Scientist: The target is a MaoC family dehydratase from a Dehalococcoidia bacterium: MSTTLPPLTEETAKPGTALNGYDRTITRSDIETFVGRTGEDIGSYEEGGALSVPTGMLMGLYGPLIHGTFHYEAGVHVSSDLTVTRIPRAEEPLHIGGEVLELFEKNGNKYVTFSVEVDSAAGERLARVEHTSIYALRKRST

The starting binder is a nanobody, numbered sequentially along its chain: QVQLVESGGGLVQPGRSLRLSCAASGYTEIDDGMAWYRQAPGKQRELVASIFAFDLTYYADSVKGRFTISRDNGKNTVYLQMNSLKPEDTAVYYCNVPWEGYWGQGTQVTVSS

How does it sit?

Colleague: All structures and binding effects here are computed estimates, untested by experiment. The binder's CDR2 lies along a helical stretch of the target, with F52, L56 and Y58 around target P64. In CDR3, P98 meets target H67 and W99 meets Y62 and Y72. Binder D31 and D55 form salt bridges with target R37, while framework residues Y37 and W103 rest against target E73.

Scientist: Should I expect F54Y, in CDR2, to leave binding intact or change it?

Colleague: Change it for the worse, by prediction. Binder F54 lies against target F34 and M57, and with tyrosine the model finds no reliable placement for the binder. The added hydroxyl may be awkward in those greasy surroundings. The starting sequence remains the working design.

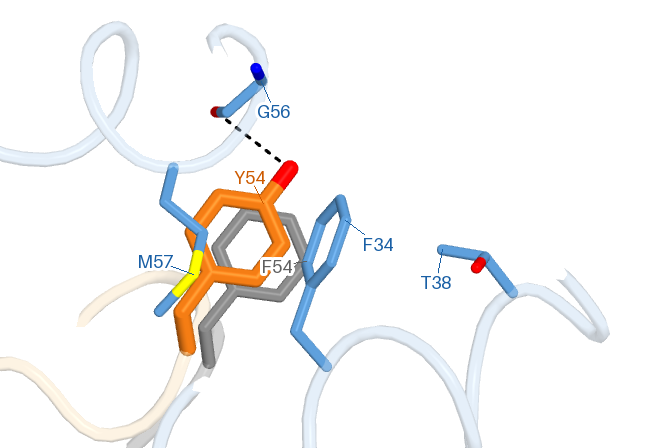
F54Y beside target F34, T38, G56 and M57, with the old side chain gray, the new one orange and target residues blue. Only one of the repeated predictions is pictured each time, with dashes for its possible hydrogen bonds; the description keeps to bonds found in a majority of the models.

Scientist: Would E100K, in CDR3, be a step backward?

Colleague: No, a predicted step forward. Either side chain only grazes target G75, but elsewhere binder R45 gains a salt bridge with target E73. Replacing a negative charge with a positive one may make this face of the binder more welcoming to that acidic loop residue. K100 joins the working design.

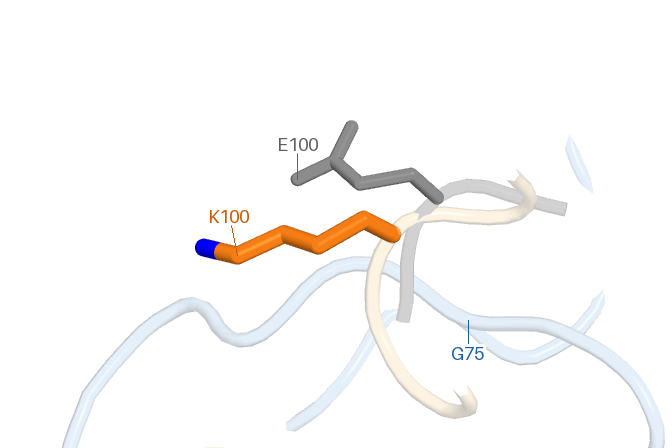
E100K beside target G75.

Scientist: Suppose I introduce W99G next door. What happens to binding?

Colleague: Predicted binding falls sharply. In the working design, the tryptophan covers target Y62, G63, I66 and Y72, and with glycine no dependable pose emerges. Losing the whole side chain probably leaves that largely hydrophobic patch uncovered and loosens CDR3 as well. W99 stays.

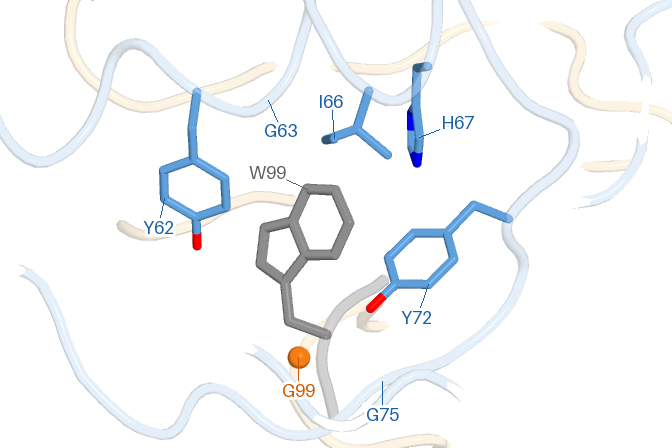
W99G laid onto the earlier design's pose, with target Y62, G63, I66, H67, Y72 and G75.

Scientist: Would F54L likely compromise the binder's hold on the target?

Colleague: Yes, the predicted hold is much weaker. Binder F54 now nestles among target R24, I26, D30, M57 and L61, whereas the leucine design has no trustworthy placement. Leucine is hydrophobic too, but its shorter, branched shape may fill this space less well than a flat ring.

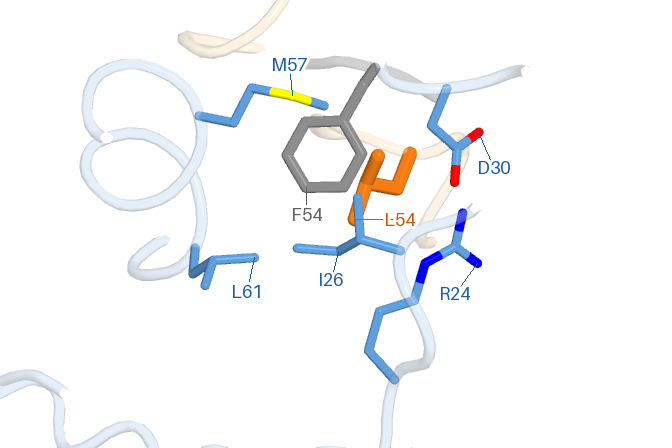
F54L among target R24, I26, D30, M57 and L61.

Scientist: Does F52Y, also in CDR2, leave binding intact or change it?

Colleague: It changes predicted binding greatly for the worse. Binder F52 presses against G63, P64 and H67 on the target's helix, and the model cannot settle on a pose with tyrosine. Glycine has no side chain, so a ring can approach the helix closely there, perhaps leaving no room for a hydroxyl.

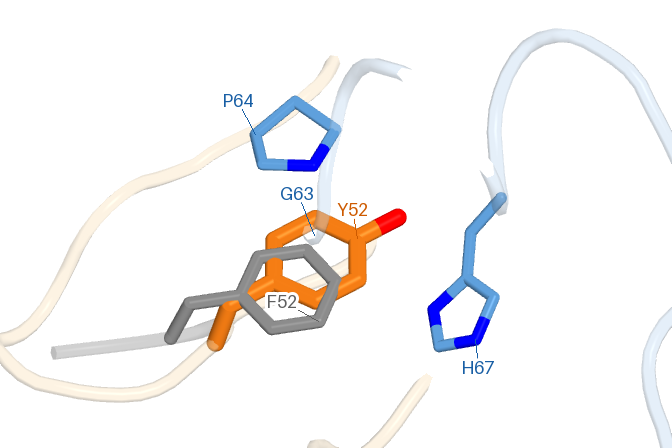
F52Y against target G63, P64 and H67.

Scientist: Would G101P, in CDR3, set the binder back?

Colleague: No, it is predicted to move it forward. The glycine just brushes target A74, and the proline makes no consistent contact. Elsewhere, binder F54 gains a backbone hydrogen bond to target R24, while W99 loses touch with target G63. Proline restricts the backbone, so it may help by steadying the loop. The working design now carries K100 and P101.

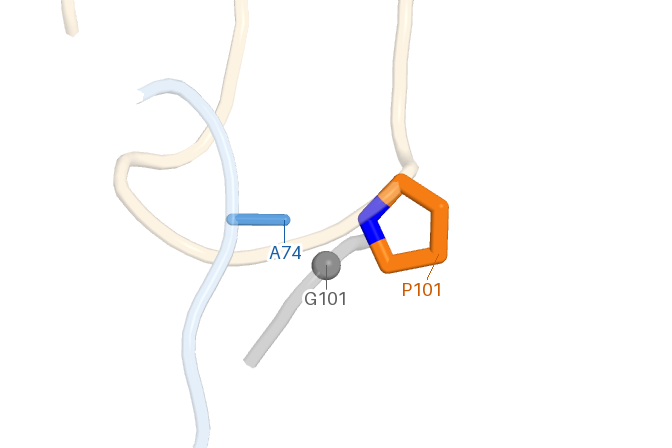
G101P near target A74.

Scientist: What happens to binding if I introduce F54Y on this new background?

Colleague: Predicted binding decreases again. The backbone hydrogen bond to target R24 survives, but where phenylalanine fits against target R24, D30, M57 and L61, tyrosine lies against F34 and M57. The hydroxyl seems to push the ring into a less favorable position, so F54 stays.

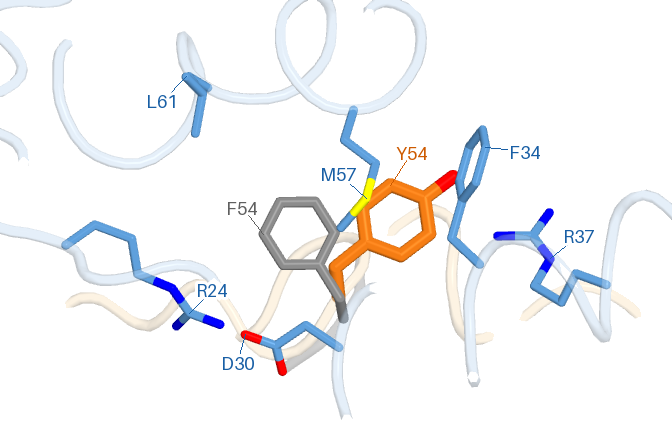
F54Y with target R24, D30, F34, R37, M57 and L61.

Scientist: Is L56F, in CDR2, likely to compromise the hold?

Colleague: Yes, severely, according to the prediction. Leucine sits between Y22 and R24 on a target strand and L61 and P64 on the helix. Phenylalanine gives up Y22 and reaches I26, M57 and G60. Binder F54 loses its hydrogen bond and packing with target R24 and meets F34, and binder D31 loses its salt bridge to target R37. The larger ring appears to displace its neighbors, and new contacts from binder Y37 to target H71 and binder S50 to target H67 do not compensate.

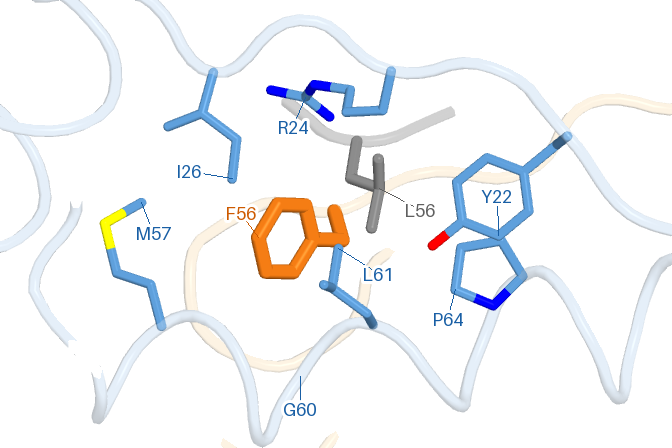
L56F among target Y22, R24, I26, M57, G60, L61 and P64.

Scientist: With P101 in place, should I expect W99G to leave binding intact?

Colleague: No, expect a large change for the worse. Here W99 touches target Y62, I66, H67 and Y72, and its backbone hydrogen-bonds to that of target E73. Glycine again yields no credible pose. It could make the same backbone bond in principle, which suggests that the large side chain is what holds this segment in place.

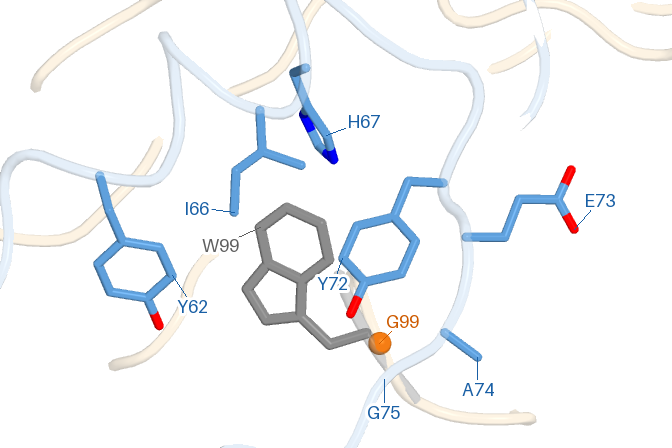
W99G laid onto the earlier design's pose, with target Y62, I66, H67, Y72, E73, A74 and G75.

Scientist: Would P98L, in CDR3, be a step backward?

Colleague: Yes, predicted binding worsens. Both residues lean on target H67. Binder Y58 gains a hydrogen bond to the backbone of H67, but binder F54 loses its bond to target R24. The local contact does not explain the decline, though proline may preserve a useful loop shape. P98 is kept.

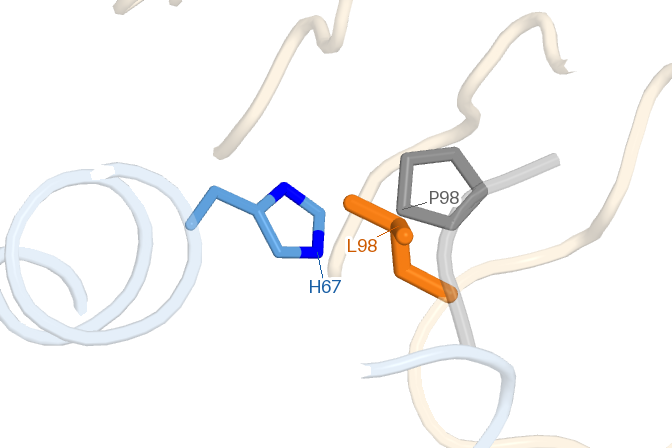
P98L beside target H67.

Scientist: Say I introduce L56W. What does binding do?

Colleague: It drops steeply in the prediction. Leucine's fit among target Y22, R24, L61 and P64 gives way to a design with no reliable pose. As with phenylalanine, an aromatic side chain is probably too bulky for the space between strand and helix.

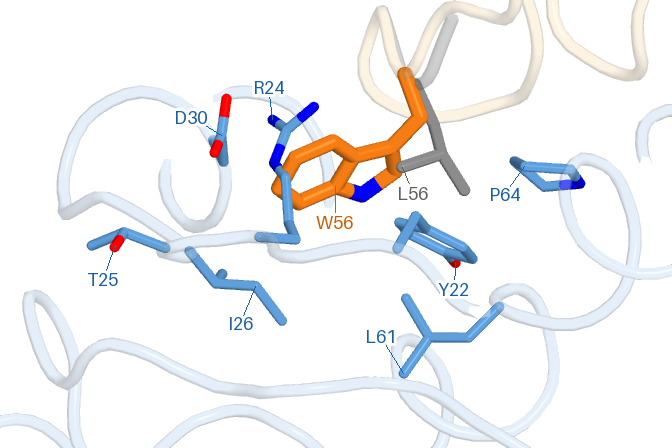
L56W laid onto the earlier design's pose, with target Y22, R24, T25, I26, D30, L61 and P64.

Scientist: Would Y58L, in CDR2, loosen the binder's hold?

Colleague: Yes, the expected hold is far weaker. The tyrosine spreads over P64, H67 and G68 of the target's helix, and with leucine the binder's placement becomes uncertain. A broad ring plausibly covers this shallow surface in a way that a branched chain cannot.

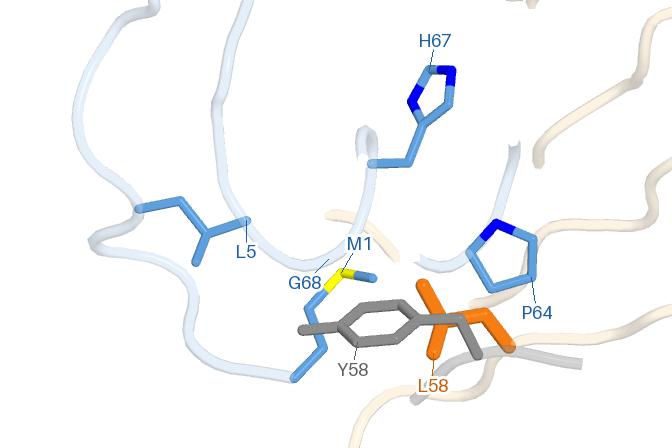
Y58L with target M1, L5, P64, H67 and G68.

Scientist: Should I expect L56I to preserve binding or alter it?

Colleague: Alter it, and much for the worse, by prediction. Isoleucine gives no convincing pose to replace leucine's contacts with target Y22, R24, L61 and P64. The two are the same size, so bulk cannot be the whole story at this position. Isoleucine branches nearer the backbone, and the site seems to need leucine's particular shape.

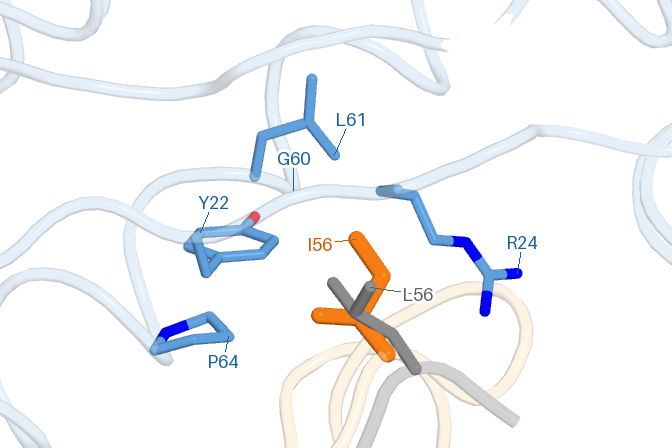
L56I among target Y22, R24, G60, L61 and P64.

Scientist: Is I30T, in CDR1, a step backward?

Colleague: Yes, modeled binding worsens. Neither residue keeps a regular contact with the target. Even so, the salt bridge to target R37 passes from binder D31 to D55, and binder F54 loses both its hydrogen bond and its packing with target R24. The effect looks indirect, perhaps because isoleucine helps support the binder's own loops. I30 stays.

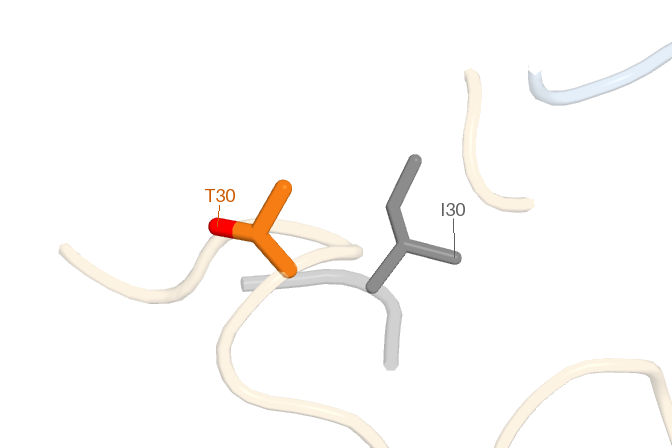
I30T with the old binder laid onto the new pose, and no target residue close enough to be drawn.

Scientist: If I introduce Y58T, what happens to binding?

Colleague: It is predicted to decrease greatly. The tyrosine's cover of target P64, H67 and G68 is removed, and no dependable pose remains. Threonine offers a hydroxyl and leucine offered a hydrophobic chain, yet neither substitutes, which points to the ring and its reach.

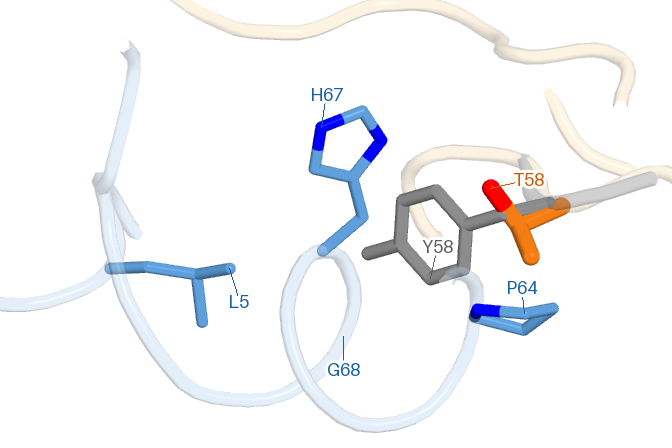
Y58T laid onto the earlier design's pose, with target L5, P64, H67 and G68.

Scientist: Would F54M likely compromise the hold?

Colleague: Yes, the computed hold weakens. Methionine keeps the backbone hydrogen bond to target R24 and the contacts with D30, M57 and L61, but trades packing against R24 for I26. Binder W99 regains target G63, and new backbone hydrogen bonds join W99 to target H77 and binder K100 to target G75. Despite those gains, a flexible chain seems a poorer fit than phenylalanine, though it fares better than leucine did on the earlier background.

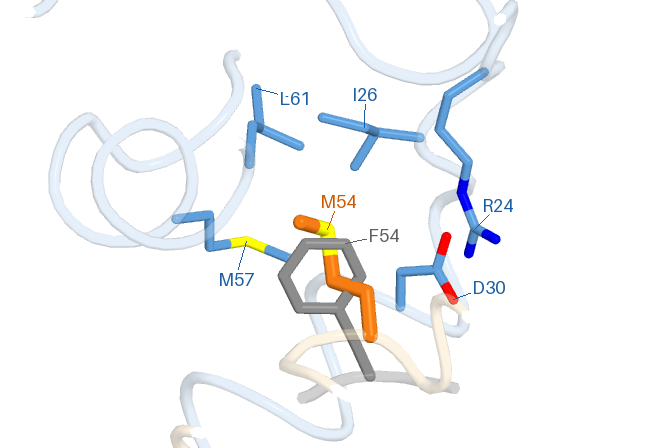
F54M among target R24, I26, D30, M57 and L61.

Scientist: Will F52S leave binding intact or change it?

Colleague: Change it, with a large predicted loss. Small, polar serine is unlikely to match the ring's contact with target G63, P64 and H67, and the model gives no reliable pose. Since tyrosine also fared badly, the position appears to need both a ring and a nonpolar tip.

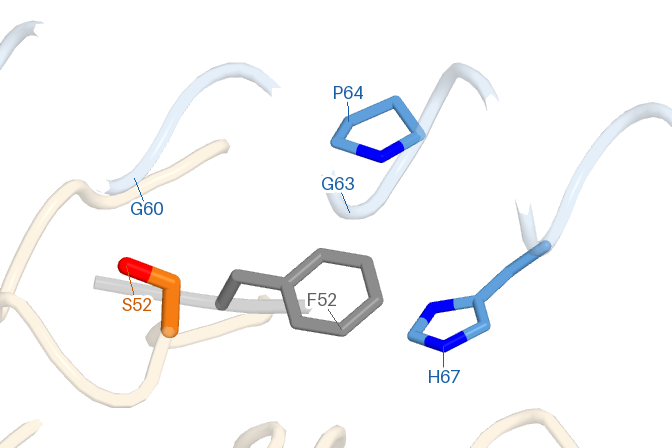
F52S with target G60, G63, P64 and H67.

Scientist: Which design is best overall?

Colleague: The one carrying E100K and G101P. Its predicted binding is far better than the start's, although the modeled interface is only moderately confident. Its sequence is: QVQLVESGGGLVQPGRSLRLSCAASGYTEIDDGMAWYRQAPGKQRELVASIFAFDLTYYADSVKGRFTISRDNGKNTVYLQMNSLKPEDTAVYYCNVPWKPYWGQGTQVTVSS

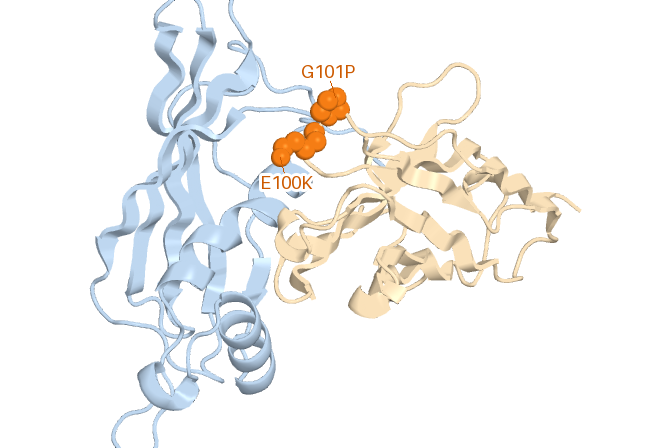
The whole final complex, with the target pale blue, the binder pale orange and the side chains that differ from the start as orange spheres.

Scientist: So what does this target want from a binder?

Colleague: The predictions favor close-fitting hydrophobic and aromatic side chains around the target's helix at L61 to G68. On the binder, that means phenylalanine at 52 against target G63, P64 and H67, phenylalanine at 54 by R24, M57 and L61, leucine at 56 between strand and helix, tyrosine at 58 over P64 to G68, and tryptophan at 99 on Y62, I66 and Y72. Salt bridges from binder D31 to target R37 and binder R45 to target E73 flank that core.

The predicted gains come from lysine at 100 and proline at 101, which hardly touch the target and probably act through charge and loop shape. Binder P98 and I30 are also worth keeping. The models argue against adding hydroxyls at 52 or 54, enlarging or rebranching 56, and removing the ring at 52, 54, 58 or 99.